# Editing a minibinder against a DUF4878 domain-containing protein

Target, a DUF4878 domain-containing protein from Gemmatimonadota (possibly a single domain): MRISVTVALLLAACGGGSNLGTAAPVASSAQALREFMKAAADSSISRMAELWGTSHGPAGATRNPADFEKRLILIQTYLRADSTKVVSDIGVPGEEDQRRLQVAIYRMGCMKQVPALMLRLKNGGWIVNNIELASAGNPARPCEES

Starting binder, 84 residues: MESLKERALELHKEAMELLLDEFSDEDFRKGIGIEKVDKYDILAVTMFYLERYAKENGEEEEFEELVKDIERFYEEAEKLEEEQ

The site combined a helical stretch of the target, from Lys70 to Tyr78, with strand and loop residues from Asn130 to Arg141. Hydrophobic side chains such as Leu74 and Leu133 lay among the positively charged Arg71, Arg80 and Arg141. The binder met this surface with its first three helices and their connecting loops.

All structures, and all verdicts on stronger or weaker binding, came from computation rather than measurement. Each step edited the binder and was compared with the running best, initially the starting design.

1. Aspartate 25 to alanine, with arginine 52 to histidine, made the modelled interaction much weaker. No reliable binding arrangement emerged. Binder loop residue Asp25 had formed a salt bridge with target Arg71, while Arg52 had no stable contact. The lost charge pair was the likelier cause, though the edits were not separated.

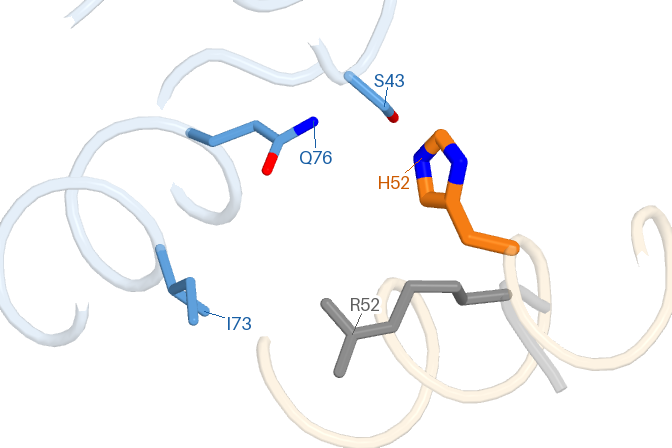
Arginine 52 to histidine, overlaid on the earlier pose near Ser43, Ile73 and Gln76, with the old side chain gray, the new one orange and target residues blue. Throughout, dashed lines are the polar contacts of just the one model drawn; the text follows the consensus of the predictions, so the two can differ.

2. With phenylalanine 28 to tyrosine and methionine 47 to isoleucine, the modelled interaction weakened sharply. The binder's placement became uncertain. Its Phe28, in helix 2, had rested against target Arg71 and Leu74, while Met47 only grazed target Arg80. Tyrosine's hydroxyl may have been hard to bury, but either edit could have been responsible.

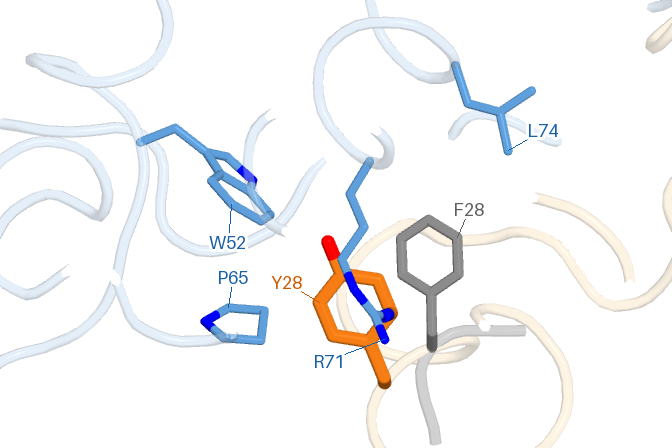
Phenylalanine 28 to tyrosine, with target Trp52, Pro65, Arg71 and Leu74.

3. Phenylalanine 28 to arginine, on its own, also gave a far weaker modelled interaction. No dependable complex was predicted. The edit replaced a hydrophobic ring beside target Leu74 and brought positive charge toward target Arg71, both probably unfavorable.

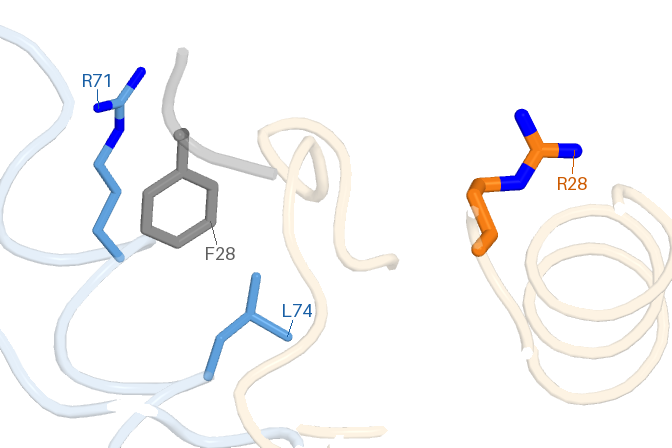
Arginine replacing phenylalanine 28, overlaid on the earlier pose beside target Arg71 and Leu74.

4. The modelled interaction became much weaker after glycine 31 to serine and isoleucine 32 to glycine. The docking was left unresolved. In binder helix 2, Gly31 had hydrogen-bonded through its backbone to target Asn130. Its neighbor Ile32 had bonded backbone to backbone with target Leu133 and Ala134 and leaned on Leu133. Moving the glycine may have disturbed this geometry, besides removing a hydrophobic contact.

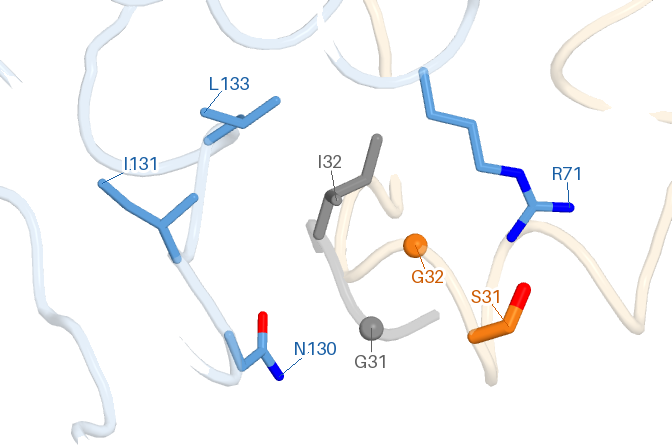
Glycine 31 to serine and isoleucine 32 to glycine, overlaid on the earlier pose near target Asn130 and Leu133.

5. Glutamate 22 to lysine, with phenylalanine 48 to methionine, weakened the modelled interaction. In binder helix 1, Glu22 had formed a salt bridge with target Arg71 and touched Asp67, Lys70 and Leu74. Lysine held no lasting contact. In helix 3, Met48 kept target Gln76 and Thr77 but traded Ile73 for Arg80, and binder Tyr40 and Leu43 lost contacts. Reversing the charge near Arg71 plausibly contributed.

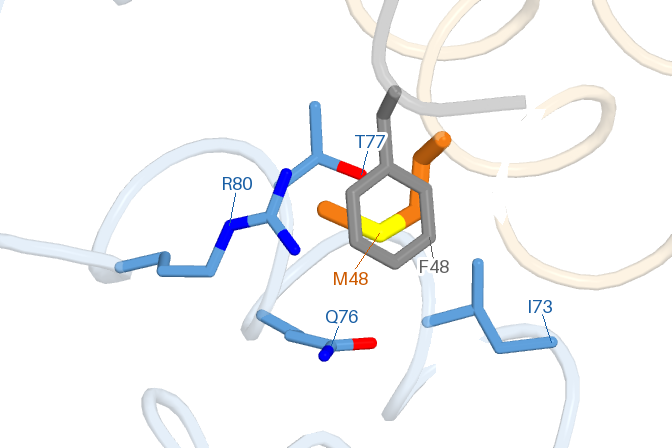
Phenylalanine 48 to methionine, with target Ile73, Gln76, Thr77 and Arg80.

6. Aspartate 25 to methionine and aspartate 41 to valine left the modelled interaction far weaker. The binder could not be placed with confidence. Neither hydrophobic replacement could reproduce the old polar contacts: binder Asp25's salt bridge to target Arg71, and the hydrogen bonds from Asp41, in helix 3, to target Tyr78 and Asn138.

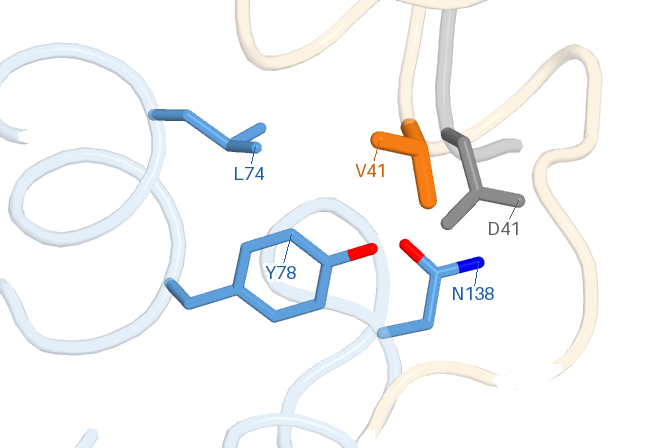
Aspartate 41 to valine, with target Leu74, Tyr78 and Asn138.

7. Valine 45 to tryptophan greatly weakened the modelled interaction. No clear binding mode remained. Binder Val45, in helix 3, had only brushed target Leu74 and Thr77, but that light contact apparently left too little room for a double ring.

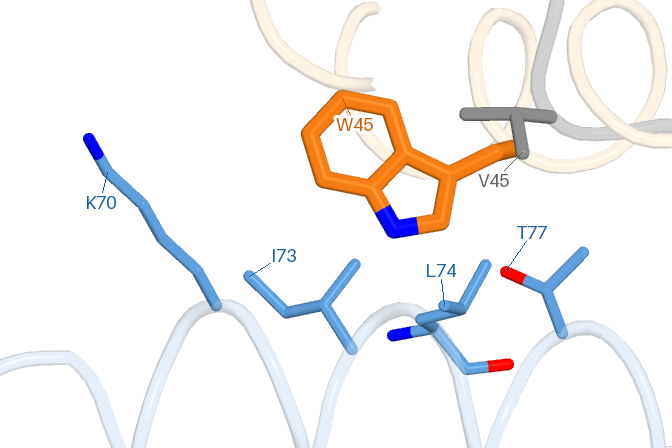
Valine 45 to tryptophan, with target Lys70, Ile73, Leu74 and Thr77.

8. Phenylalanine 23 to methionine, paired with phenylalanine 28 to leucine, produced a much weaker modelled interaction. The predicted arrangement was unreliable. Both binder rings had lain against target Leu74. Their replacements were still hydrophobic, suggesting that size or shape mattered for at least one position.

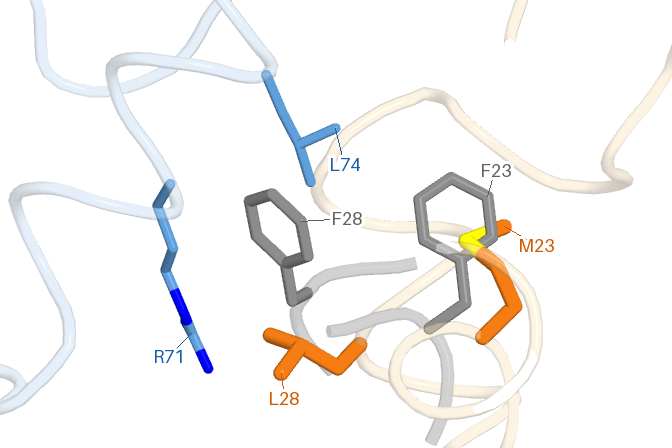
Phenylalanine 23 to methionine and phenylalanine 28 to leucine, overlaid on the earlier pose near target Arg71 and Leu74.

9. Lysine 39 to methionine, with tyrosine 40 to tryptophan, made the modelled interaction much stronger. This became the running best. In binder helix 3, position 39 had no stable target contact either way, and Trp40 kept tyrosine's backbone hydrogen bond to target Asn138 and its contact with Arg141. Elsewhere, binder Phe28 reached target Ile75, and Glu22 lay against Arg71. The broader ring may have suited Arg141's flat, charged end, but neither edit was tested alone.

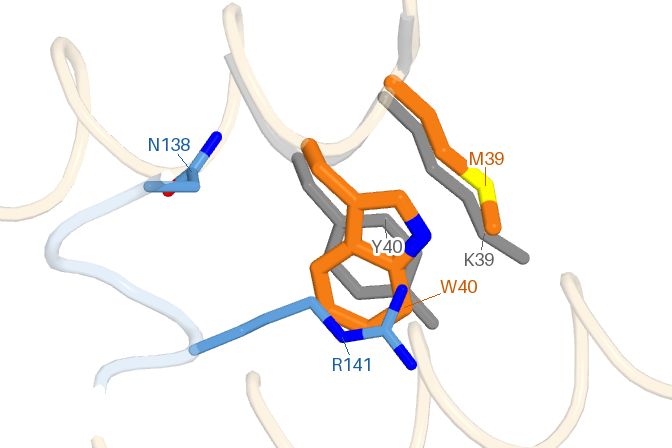
Lysine 39 to methionine and tyrosine 40 to tryptophan, with target Asn138 and Arg141.

10. Isoleucine 34 to serine sharply weakened the modelled interaction. The complex no longer had a well-defined arrangement. From a binder loop, Ile34 had nestled against target Tyr78, Leu133 and Ala134, a largely hydrophobic patch that small, polar serine probably could not fill.

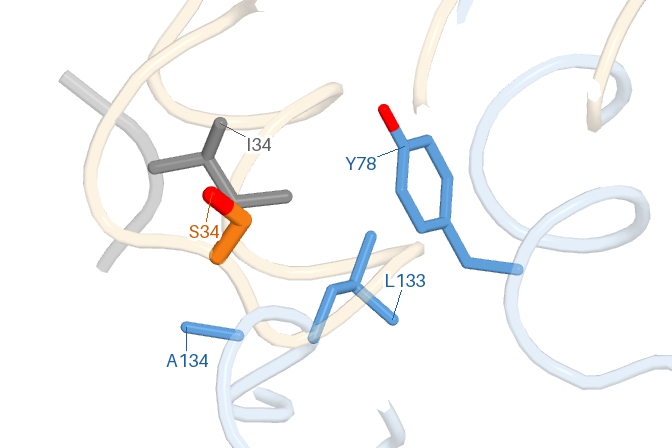
Isoleucine 34 to serine, overlaid on the earlier pose near target Tyr78, Leu133 and Ala134.

11. After phenylalanine 48 to tryptophan, the modelled interaction was far weaker. Binder Phe48 had touched target Gln76 and Arg80 in the running best, whereas tryptophan touched Ile73 and Gln76 and hydrogen-bonded to the latter. However, binder Phe28 lost target Leu74 and Ile75. The larger ring may have shifted the binder, costing more than the new bond offered.

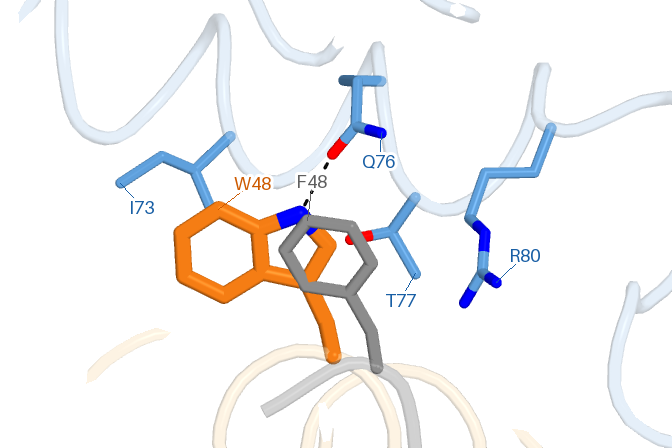
Phenylalanine 48 to tryptophan, with target Ile73, Gln76, Thr77 and Arg80.

12. Methionine 47 to lysine strengthened the modelled interaction. It joined Met39 and Trp40 in the running best. Neither side chain, in binder helix 3, consistently touched the target. Binder Asp41 regained its hydrogen bond to target Asn138, while Leu18 lost contact with Leu74. These shifts did not clearly explain the gain.

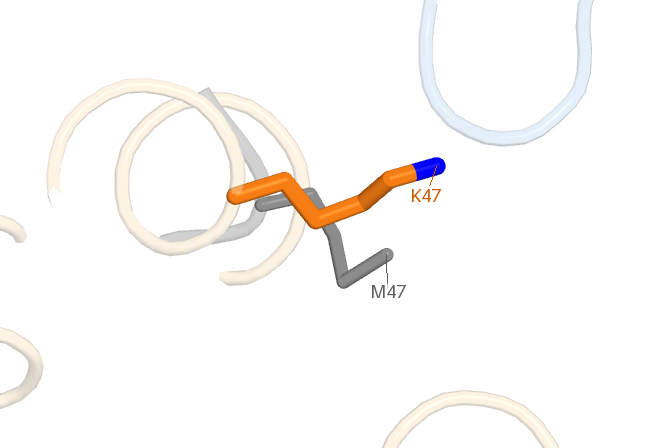
Methionine 47 to lysine, with no target residue close enough to draw.

13. Lysine 36 to glutamate left the modelled interaction about the same. The edit was not kept. This binder loop position had no stable target contact with either charge, which probably explained its tolerance.

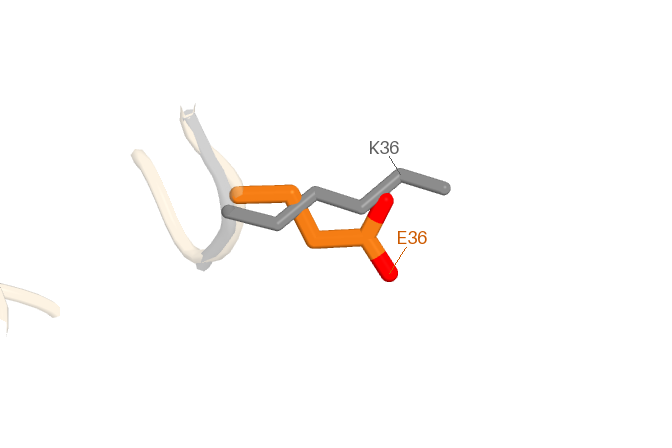
Lysine 36 to glutamate, with no target residue near enough to show.

14. Glutamate 64 to lysine likewise made little difference to the modelled interaction. The running best stayed. Both side chains, in binder helix 4, remained clear of the interface.

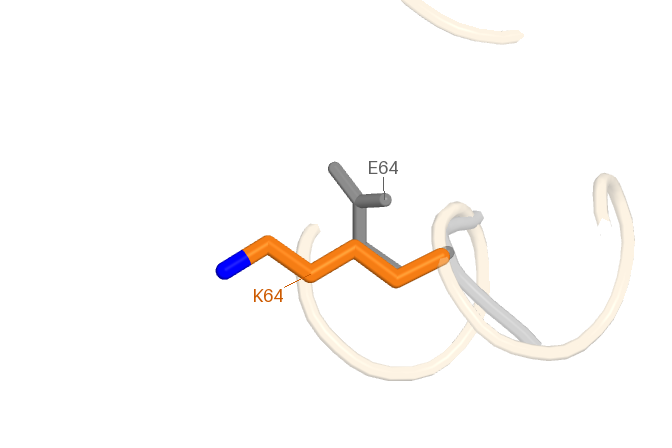
Glutamate 64 to lysine, with no target residue within drawing range.

15. Isoleucine 34 to glycine made the modelled interaction much weaker. As with serine, no trustworthy complex emerged. Both results suggested that target Tyr78, Leu133 and Ala134 needed hydrophobic bulk from this binder position.

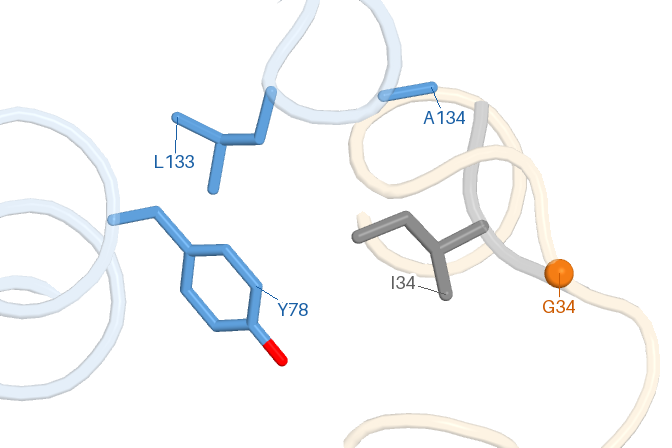
Isoleucine 34 to glycine, with target Tyr78, Leu133 and Ala134.

16. Leucine 18 to isoleucine, with aspartate 41 to glycine, greatly weakened the modelled interaction. The binder's position was again uncertain. Its Leu18, in helix 1, had touched target Lys70. Glycine removed the side chain that bonded to target Tyr78 and Asn138 and may have loosened helix 3, making it the likelier, though unproven, cause.

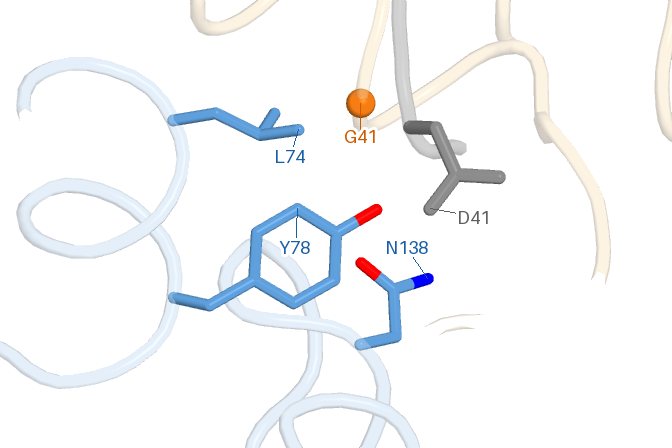
Aspartate 41 to glycine, with target Leu74, Tyr78 and Asn138.

17. With isoleucine 32 to phenylalanine, the modelled interaction became far weaker. Binder Phe32 retained the backbone bonds to target Leu133 and Ala134 and still touched Leu133. However, binder Ile34 lost Leu133, and Glu22 shifted from lying against target Arg71 toward Asp67 and Lys70. The ring may have crowded its neighbors.

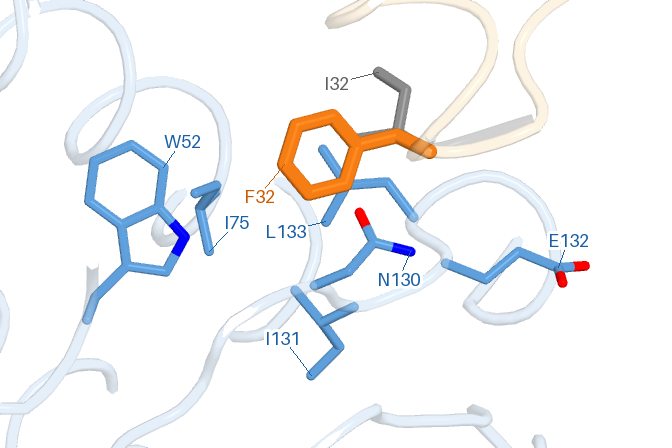
Isoleucine 32 to phenylalanine, with target Trp52, Ile75 and Asn130 through Leu133.

18. Leucine 18 to alanine and tryptophan 40 to tyrosine gave a much weaker modelled interaction. Binder Ala18 still touched target Lys70, and Tyr40 kept tryptophan's contacts while adding a hydrogen bond to target Arg141. The contacts therefore did not explain the loss. It fitted a preference for tryptophan, though shortening Leu18 could also have been responsible.

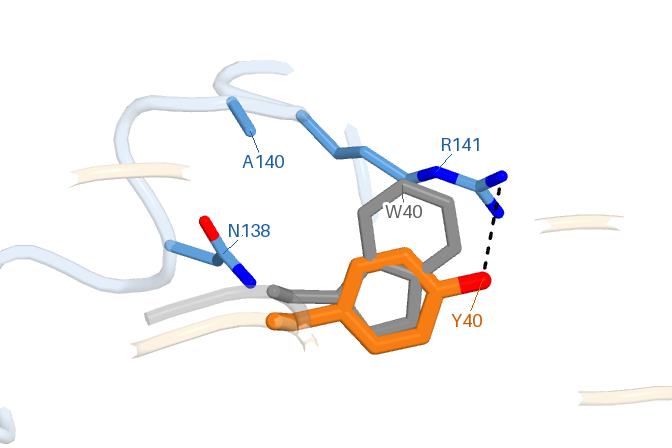
Tryptophan 40 to tyrosine, with target Asn138, Ala140 and Arg141.

The overall best came from step 12 and carried lysine 39 to methionine, tyrosine 40 to tryptophan and methionine 47 to lysine. Its modelled interaction was much stronger than the starting design's, and its interface was predicted with confidence.

Final binder: MESLKERALELHKEAMELLLDEFSDEDFRKGIGIEKVDMWDILAVTKFYLERYAKENGEEEEFEELVKDIERFYEEAEKLEEEQ

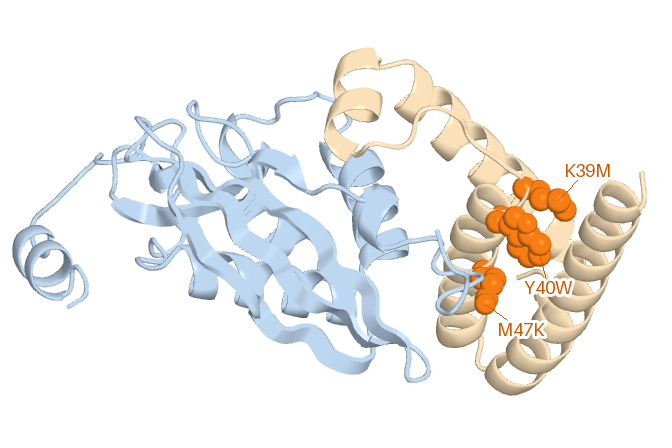
The final complex, with the target pale blue, the binder pale orange and side chains that differ from the start as orange spheres.

For this target, the predictions favored hydrophobic cover in two places: binder Leu19, Phe23 and Phe28 around target Leu74, and binder Ile32 and Ile34 against target Leu133. The backbone at binder Gly31 and Ile32 supplied hydrogen bonds alongside.

They also favored acidic partners for the target's arginines. In the final model, binder Glu22 and Asp25 paired with Arg71, Glu51 with Arg80, and Glu78 with Arg141, while binder Asp41 hydrogen-bonded to target Tyr78 and Asn138. Several of these roles were inferred only from contacts or paired edits. Binder Trp40 beside target Arg141 was favored together with Met39, and Lys47 helped for no evident reason.

The predictions argued against larger side chains at binder positions 32, 45 and 48, small ones at 34, positive charge at 28 and, less certainly, removing the acids at 22, 25 and 41. Reversing the charge at 36 or 64, outside the interface, offered no predicted gain.